Student: A tyrosine is the lone aromatic residue of this site on our target, ATP synthase subunit delta from Chloroflexota.

The target sequence is: MALSARRYAQALFLIAEENGDRDQWLADLEVLASSSRNPDFIAFIDSPKIENVKKIEVLKEAFSKSISDLALNLVSLLATRNYVASLSSIADAFQELVDSEKGVERAEIVSAVKLTDGQEKGVVDKLTQMVGKELSVTTYVDESILGGYLARVGDRLLDGSVKTQLEDMRRELLRGA

The starting minibinder, 79 residues long, is: SEEAEKERRLEKLHKVFLKKLRKIRRRVRKEGREKGLSKEETDIRIMAQSNQLFQDMYPEEDQEFALPSLLYFLASDED

Predicted complex (target, then binder):
């Protein structure tokens, strides 16, 4: 699944380089990925019970004025494979390829509870200092984490565990004032 | 080398794929004219059959090599 999405994204990246239309592909993939998050749409378009001609008719009606012909051809192929739900993964992989060329690093922050905007900025600032590159950050919550956060940038892991948080609190108290 | 042999096999398959795509387009256009279908209706049928051929000819691990050609072909109006 992840390997297939990366393969699609790599092929699209080559097309984007040949045509000089990377930004158009980003916009088109965002439109398609946003639509692929609709469960009713996916249930219909990825159904093996719907004829491929009908799926393609629906896709052309929905997207022909919103995205390029090449992007429409992509989603039509994925519908034939019942894999339109994979569009979000393909879009993510394509964004990663674009970010890598720009020298922007992707980062994930997973926390036990939703971070405030200030907490998120603090973590992002730490990651940026550690990596020395601009970051494209995705955050989400995983309550199975026993407190704090985990941050991943490439192979690097920043641990915001309870132990680290307690040490930070202790330092704040010792600063006094 | 094993990688060079795989590349030659894929190149051969790709040539056959393109020939079959062109045959699909010619046949479906002929059928569309006979049935009085619009250009849009005919193109949808070409897309459906071309996408099916792609799936039939390429296992998932090989599809990357022919995906751009399929997308360009479907965007083209050439016979």
């Amino acid at each position: 699944m992840a390997l297939s999405a990366r393969r699609y994204a790599q092929a699209l990246f080559l097309i984007a380089e040949e045509n000089g239309d990377r930004d158009q592909w980003l916009a088109d993939l965002e439109v398609l990925a946003s639509s692929s998050r609709n469960p009713d749409f996916i249930a219909f378009i990825d159904s093996p019970k719907i004829e491929n001609v009908k799926k393609i008719e629906v896709l052309k009606e929905a997207f022909s004025k919103s995205i390029s012909d090449l992007a429409l051809n992509l989603v039509s192929l994925l519908a034939t494979r019942n894999y339109v739900a994979s569009l979000s993964s393909i879009a993510d992989a394509f964004q990663e390829l674009v970010d890598s060329e720009k020298g922007v690093e992707r980062a994930e922050i997973v926390s036990a509870v939703k971070l405030t905007d200030g907490q998120e900025k603090g973590v992002v600032d730490k990651l940026t200092q550690m990596v020395g590159k601009e970051l494209s950050v995705t955050t989400y919550v995983d309550e199975s984490i026993l407190g704090g956060y985990l941050a991943r940038v490439g192979d690097r892991l920043l641990d915001g565990s309870v132990k680290t948080q307690l040490e930070d609190m202790r330092r704040e108290l010792l600063r006094g004032a | 080398s094993e990688e060079a042999e795989k590349e030659r096999r894929l190149e051969k398959l790709h040539k056959v794929f393109l020939k079959k795509l062109r045959k699909i387009r010619r046949r479906v256009r002929k059928e569309g004219r006979e049935k009085g279908l619009s250009k849009e209706e005919t193109d949808i049928r070409i897309m459906a059959q071309s996408n099916q051929l792609f799936q039939d000819m390429y296992p998932e691990e090989d599809q990357e090599f022919a995906l751009p050609s399929l997308l360009y072909f479907l965007a083209s109006d050439e016979d």

How is each mutation to the binder judged?

Tutor: Structures and outcomes alike come from computer predictions, with nothing measured in a lab. Each design is compared with the best design so far.

Student: The binder's L70, on its third helix, rests against the target's L77. Is complex formation predicted to be favoured or disfavoured by L70→V?

Tutor: Disfavoured. Valine makes no lasting contact with the target, and binder L71 loses its backbone hydrogen bond to target N73, though it picks up target I15. The shorter side chain probably cannot reach L77.

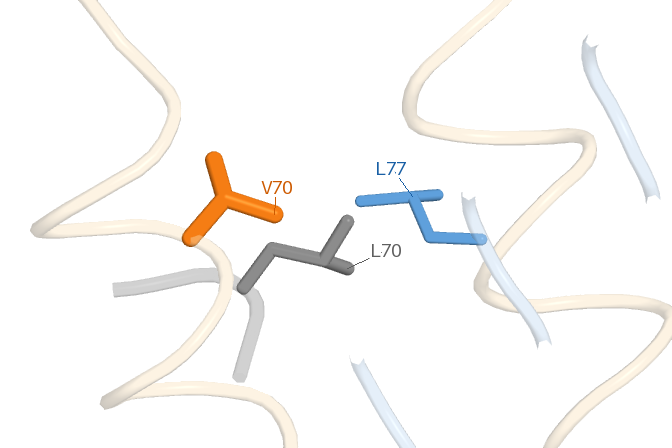
L70→V beside target L77, with the old side chain gray, the new one orange and the target's residues blue. Each close-up shows one of several predicted models, with close polar atoms joined by dashes; the text follows the consensus of the predictions, so the two can differ.

Student: Binder Y72 lies against target I15 and L70 and hydrogen-bonds to target E18 and N19. Which way does predicted affinity move with Y72→W?

Tutor: Downward. Tryptophan touches target I15, E18 and L70 but makes neither hydrogen bond. In this design, the larger ring may not make up for the missing hydroxyl.

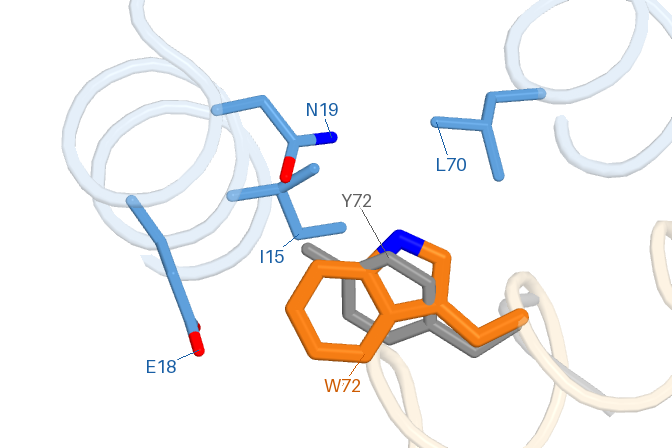
Y72→W with target I15, E18, N19 and L70.

Student: M47, on the binder's second helix, contacts target I56 and N73. Can M47→A be expected to out-bind the starting design?

Tutor: Yes, it can, and it becomes the best design so far. Alanine only grazes I56, so added contact is not the explanation. Perhaps a small side chain lets the helix settle more comfortably.

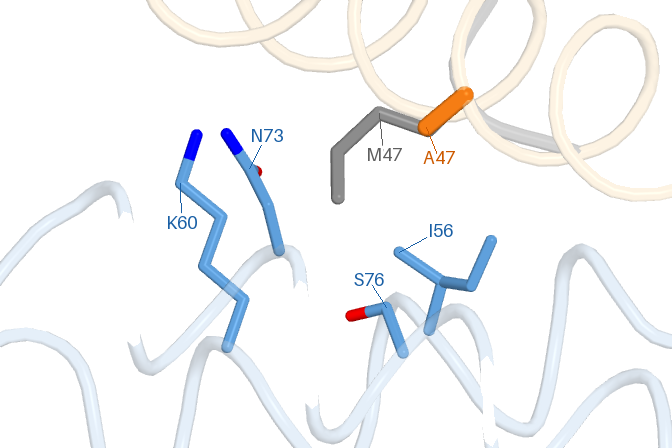
M47→A with target I56, K60, N73 and S76.

Student: Carrying A47 forward, binder E61 just brushes target R7. With E61→K, would you predict a stronger or weaker binder?

Tutor: Much weaker. The variant has no reliably predicted placement, so its contacts cannot be read. Repulsion between lysine and the nearby arginine is a plausible cause.

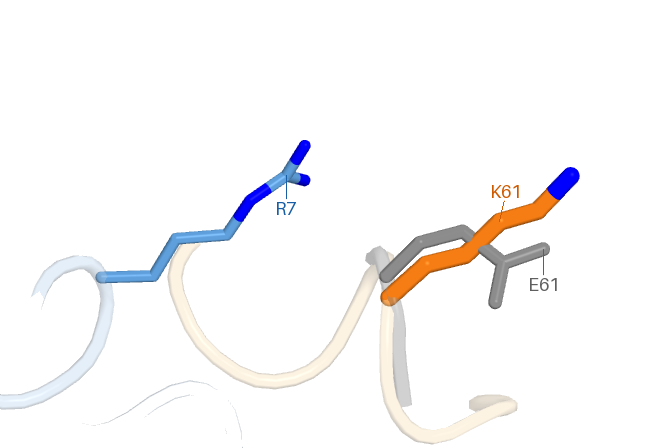
E61→K near target R7, with the variant laid onto the earlier design's pose.

Student: Binder E60 forms a salt bridge with target R81. Does E60→L favour or disfavour the modelled complex?

Tutor: It strongly disfavours it. Leucine hardly reaches R81, and binder Q63 also loses its hydrogen bond to that arginine. Stripping a charged group of polar partners, with little packing in return, is probably costly.

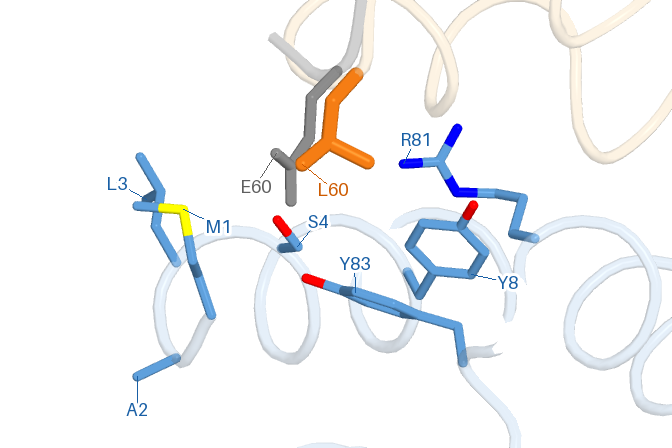
E60→L with target residues including S4, Y8 and R81.

Student: Binder E40 makes only glancing contact with target K60. Where does computed affinity go with E40→H?

Tutor: Downward, although histidine sits against K60 and binder A47 now meets target I56. Losing a negative charge near the lysine may outweigh that extra packing.

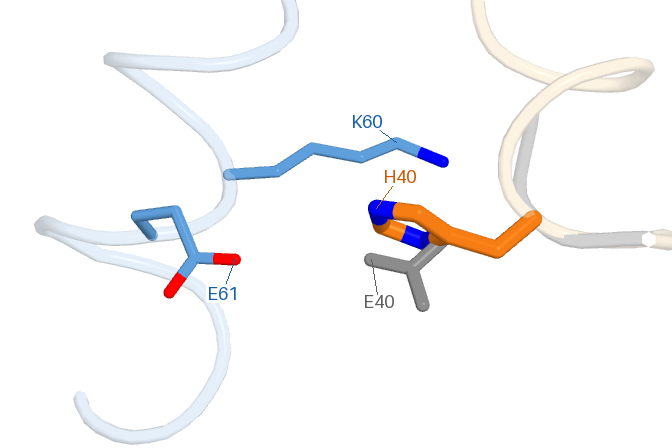
E40→H with target K60 and E61.

Student: Binder A75 lightly touches target L70 and N73. Can A75→H beat the best design so far in predicted binding?

Tutor: No, it falls far short. Histidine presses on target L70, while farther away binder E60 loses its salt bridge to target R81 and binder Q63 its hydrogen bond to target Y8. Bulk here may shift the whole helix.

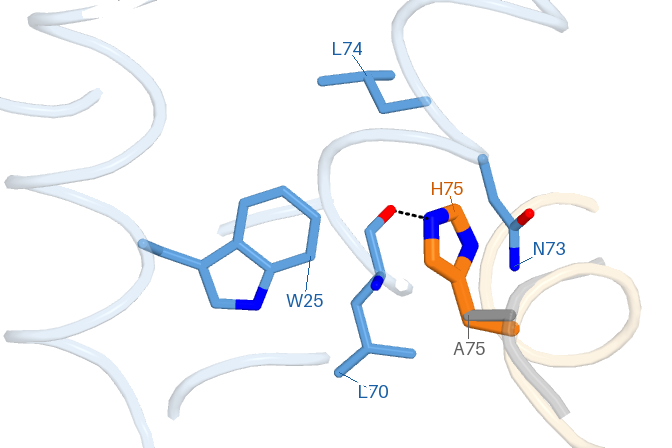
A75→H with target W25, L70, N73 and L74, the old binder laid onto the new pose.

Student: Binder N51 contacts target L77 and T80, and hydrogen-bonds to T80 and the backbone of target S76. Would you expect N51→L to bind more strongly or more weakly?

Tutor: Far more weakly. Leucine touches all three residues but hydrogen-bonds to none. This partly polar spot seems to suit a compact amide better than a hydrocarbon.

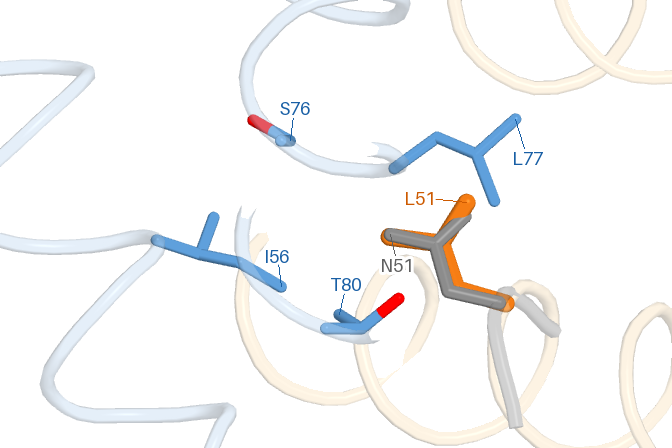
N51→L with target I56, S76, L77 and T80.

Student: Back at binder A47, which skims target I56, do the predictions favour or disfavour the complex with A47→I?

Tutor: They disfavour it. Isoleucine makes fuller contact with I56, but binder A48 loses touch with target N52. Since methionine also ranks below alanine, room here is probably limited.

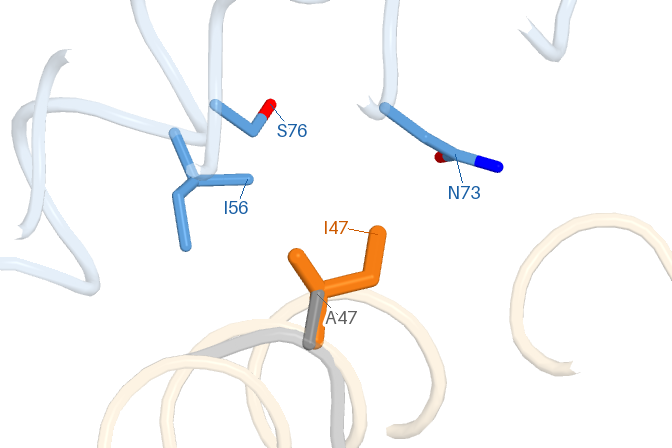
A47→I with target I56, N73 and S76.

Student: E40→D shortens the binder's acid at the edge of target K60. In which direction does expected affinity move?

Tutor: Sharply downward, and no dependable arrangement of the complex emerges. Charge alone is apparently not enough. Glutamate's reach may matter, but such a faint contact does not explain so large a drop.

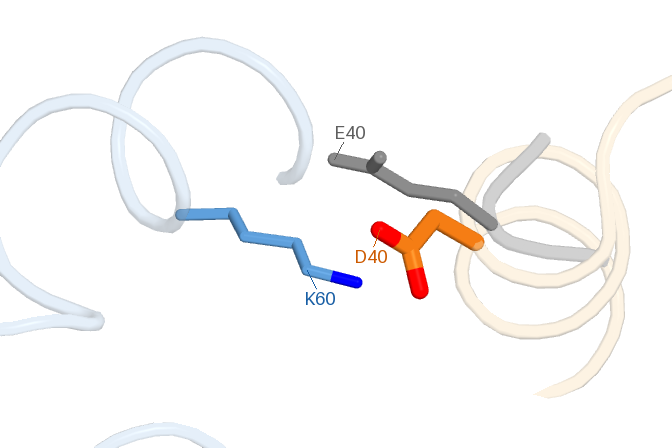
E40→D near target K60, with the variant laid onto the earlier design's pose.

Student: E61→D makes the same swap where the binder brushes target R7. Is it predicted to out-bind the best design so far?

Tutor: No, it ties, so E61 stays. Aspartate forms a salt bridge with R7, and its backbone hydrogen-bonds to that residue. Set beside the lysine result, this suggests that charge matters more than length here.

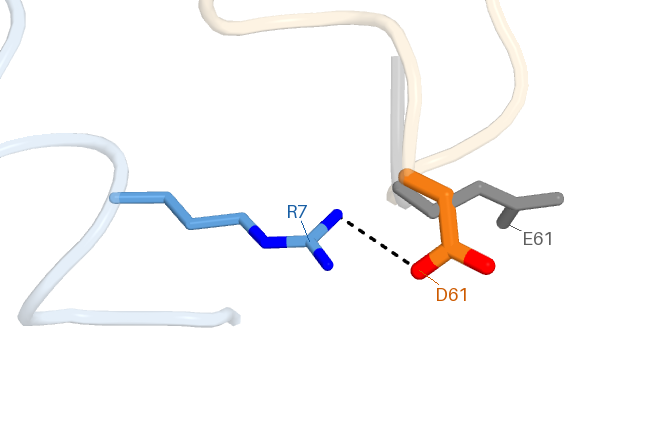
E61→D beside target R7.

Student: Binder Q55, on the second helix, leans on target R81. Would you call Q55→F a stronger or weaker binder, as modelled?

Tutor: Stronger, and F55 joins A47 in the best design so far. The ring covers target L77, T80 and R81, and binder Q63 gains packing against target Y8. Burying that surface probably repays the losses: binder E60's salt bridge to R81, binder N51's hydrogen bond to T80 and binder A48's contact with target N52.

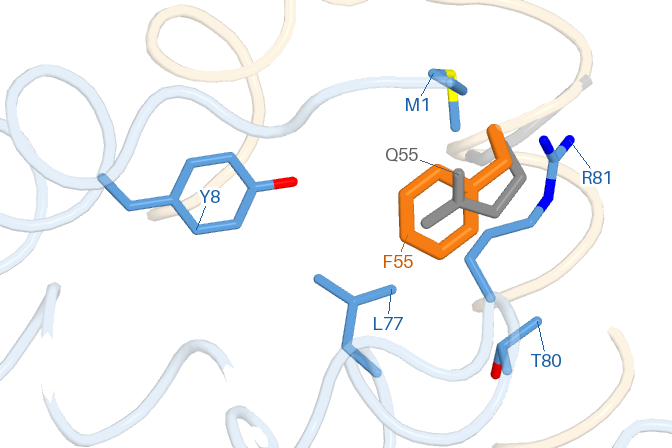
Q55→F with target Y8, L77, T80 and R81.

Student: Binder N51 now simply rests on target L77 and T80. Is complex formation computed to be favoured or disfavoured by N51→V?

Tutor: Heavily disfavoured. Valine keeps both contacts, but binder F55 comes off target T80 and binder Q63 loses its packing against target Y8. With leucine also faring badly, asparagine's shape and polarity may help seat its neighbours, even without hydrogen bonds to the target.

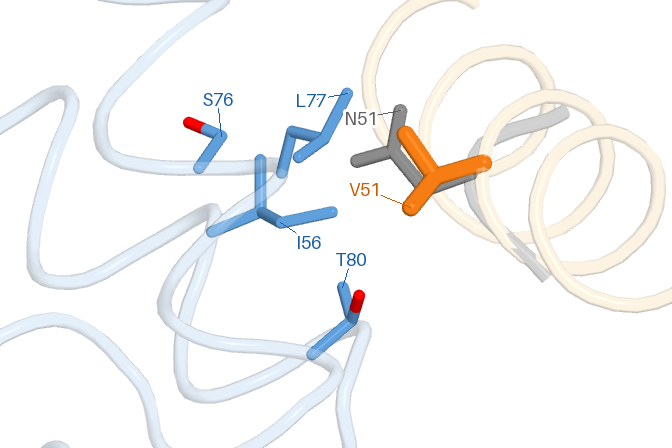
N51→V with target I56, S76, L77 and T80.

Student: Binder I44 sits among target V53, I56, E57 and K60. Which way does modelled affinity shift with I44→E?

Tutor: It stays about where it is, and I44 is retained. Glutamate touches I56 and the like-charged E57, while binder R45 gains contact with target V53 and binder A48 with target N52. Those neighbours may offset the repulsion and lost packing.

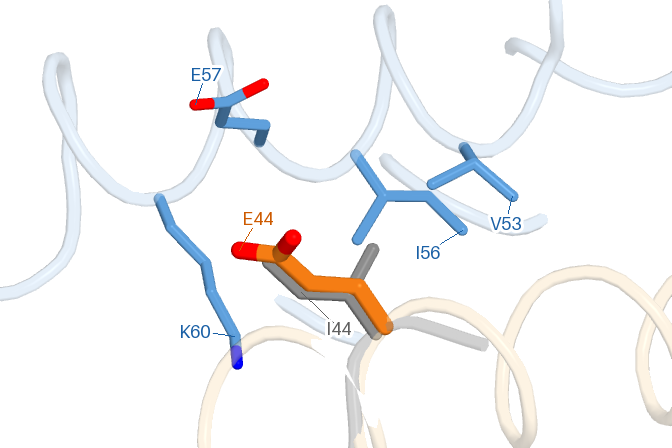
I44→E with target V53, I56, E57 and K60.

Student: Binder Q63 lies against the target's tyrosine, Y8, and hydrogen-bonds to it. Can Q63→F out-bind the best design so far in the predictions?

Tutor: No, it draws level and is not kept. Phenylalanine retains the packing without the hydrogen bond. Binder E60 and L67 gain packing against target S4 and L77 respectively, while binder E64 lets go of target R7, so the changes may cancel.

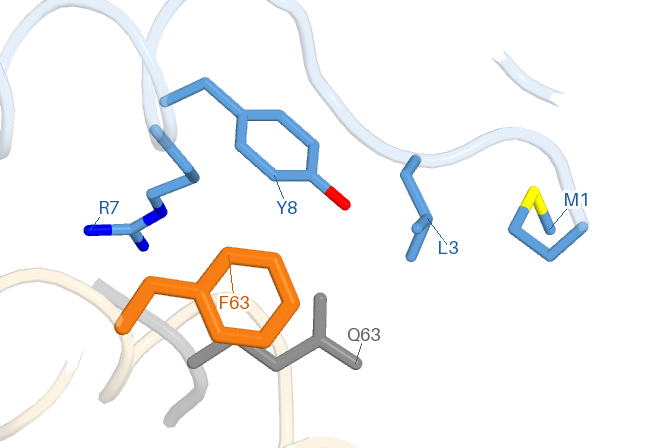
Q63→F with target M1, L3, R7 and Y8.

Student: Binder Y72 still contacts target I15 and L70 and hydrogen-bonds to target E18 and N19. With A47 and F55 present, would Y72→W give a stronger or weaker predicted binder?

Tutor: Neither; it is comparable, and tyrosine stays. Tryptophan touches target I15, N19 and L70, again without the hydrogen bonds. The cost of this swap appears to depend on the rest of the binder, though the contacts do not show why.

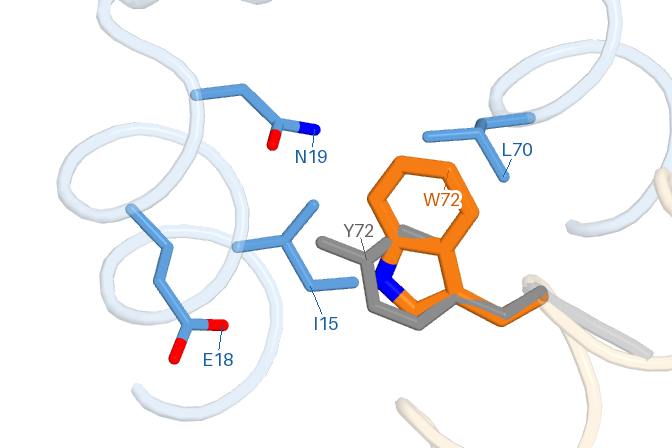
Y72→W among target I15, E18, N19 and L70.

Student: Binder E64 lies along target R7 and forms a salt bridge with it. Should we expect E64→Y to favour or disfavour the complex?

Tutor: Neither; predicted formation is essentially unaffected, so E64 remains. Tyrosine still lies against R7 without the salt bridge, and binder Y72 loses its hydrogen bond to target E18. An aromatic ring against arginine may be a fair substitute for the charge pair.

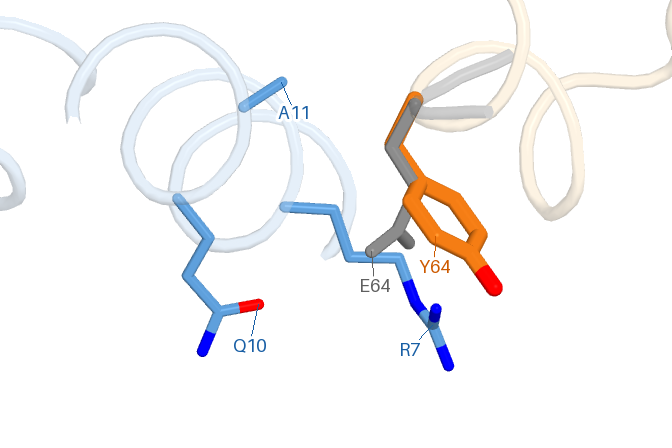
E64→Y with target R7, Q10 and A11.

Student: Binder L70 still rests against target L77. Where does predicted affinity head with L70→R?

Tutor: Steeply downward. Arginine reaches L77, and the binder's second helix gains some contacts, but binder E60 loses its hydrogen bond to the backbone of target S4, and binder Q63 parts from target Y8. Together with valine's result, this suggests the position needs both reach and a nonpolar side chain.

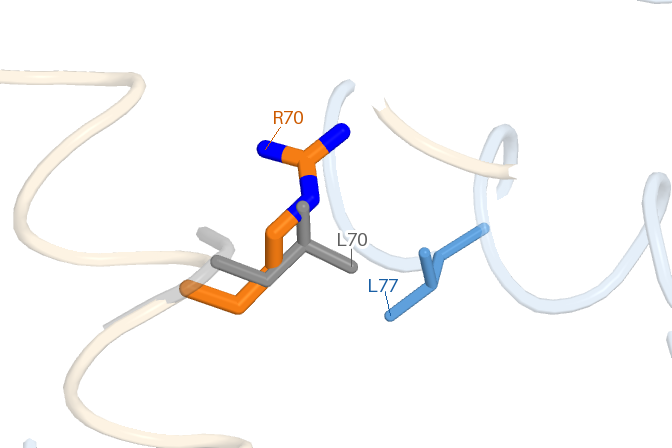
L70→R beside target L77.

Student: Which design comes out best overall?

Tutor: M47→A/Q55→F, which ranks far above the start and has a confidently predicted interface.

Its sequence is: SEEAEKERRLEKLHKVFLKKLRKIRRRVRKEGREKGLSKEETDIRIAAQSNQLFFDMYPEEDQEFALPSLLYFLASDED

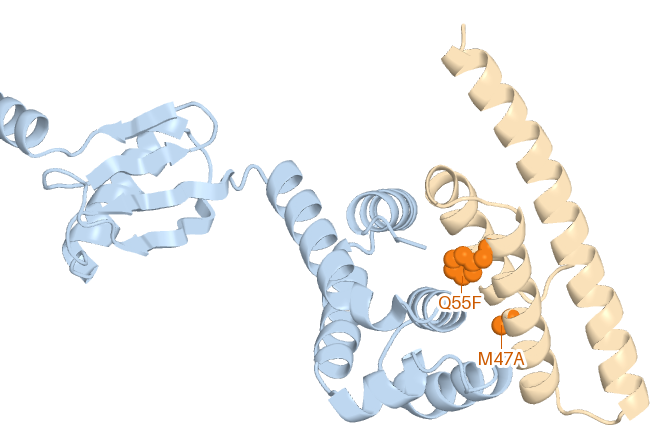
The whole final complex, with the target pale blue, the binder pale orange and the side chains from M47→A/Q55→F as orange spheres.

Student: So what does this target want from a binder?

Tutor: The predictions favour nonpolar cover for target L77, supplied by binder F54, F55 and L70, with asparagine alongside at binder position 51. Along the binder's third helix, L67, P68, L71 and L74 extend the packing, though no mutation tests them. They also favour small side chains at binder positions 47 and 75, glutamate at 40 and 60, and either acid at 61, near target R7.

Binder positions 44, 63 and 64 each tolerate the one replacement tried, while at 72 tyrosine is the safer choice over tryptophan. What the predictions argue against in the binder is bulk at 47 or 75, leucine or valine at 51, leucine at 60, lysine at 61, histidine or aspartate at 40, and a shortened or charged side chain at 70.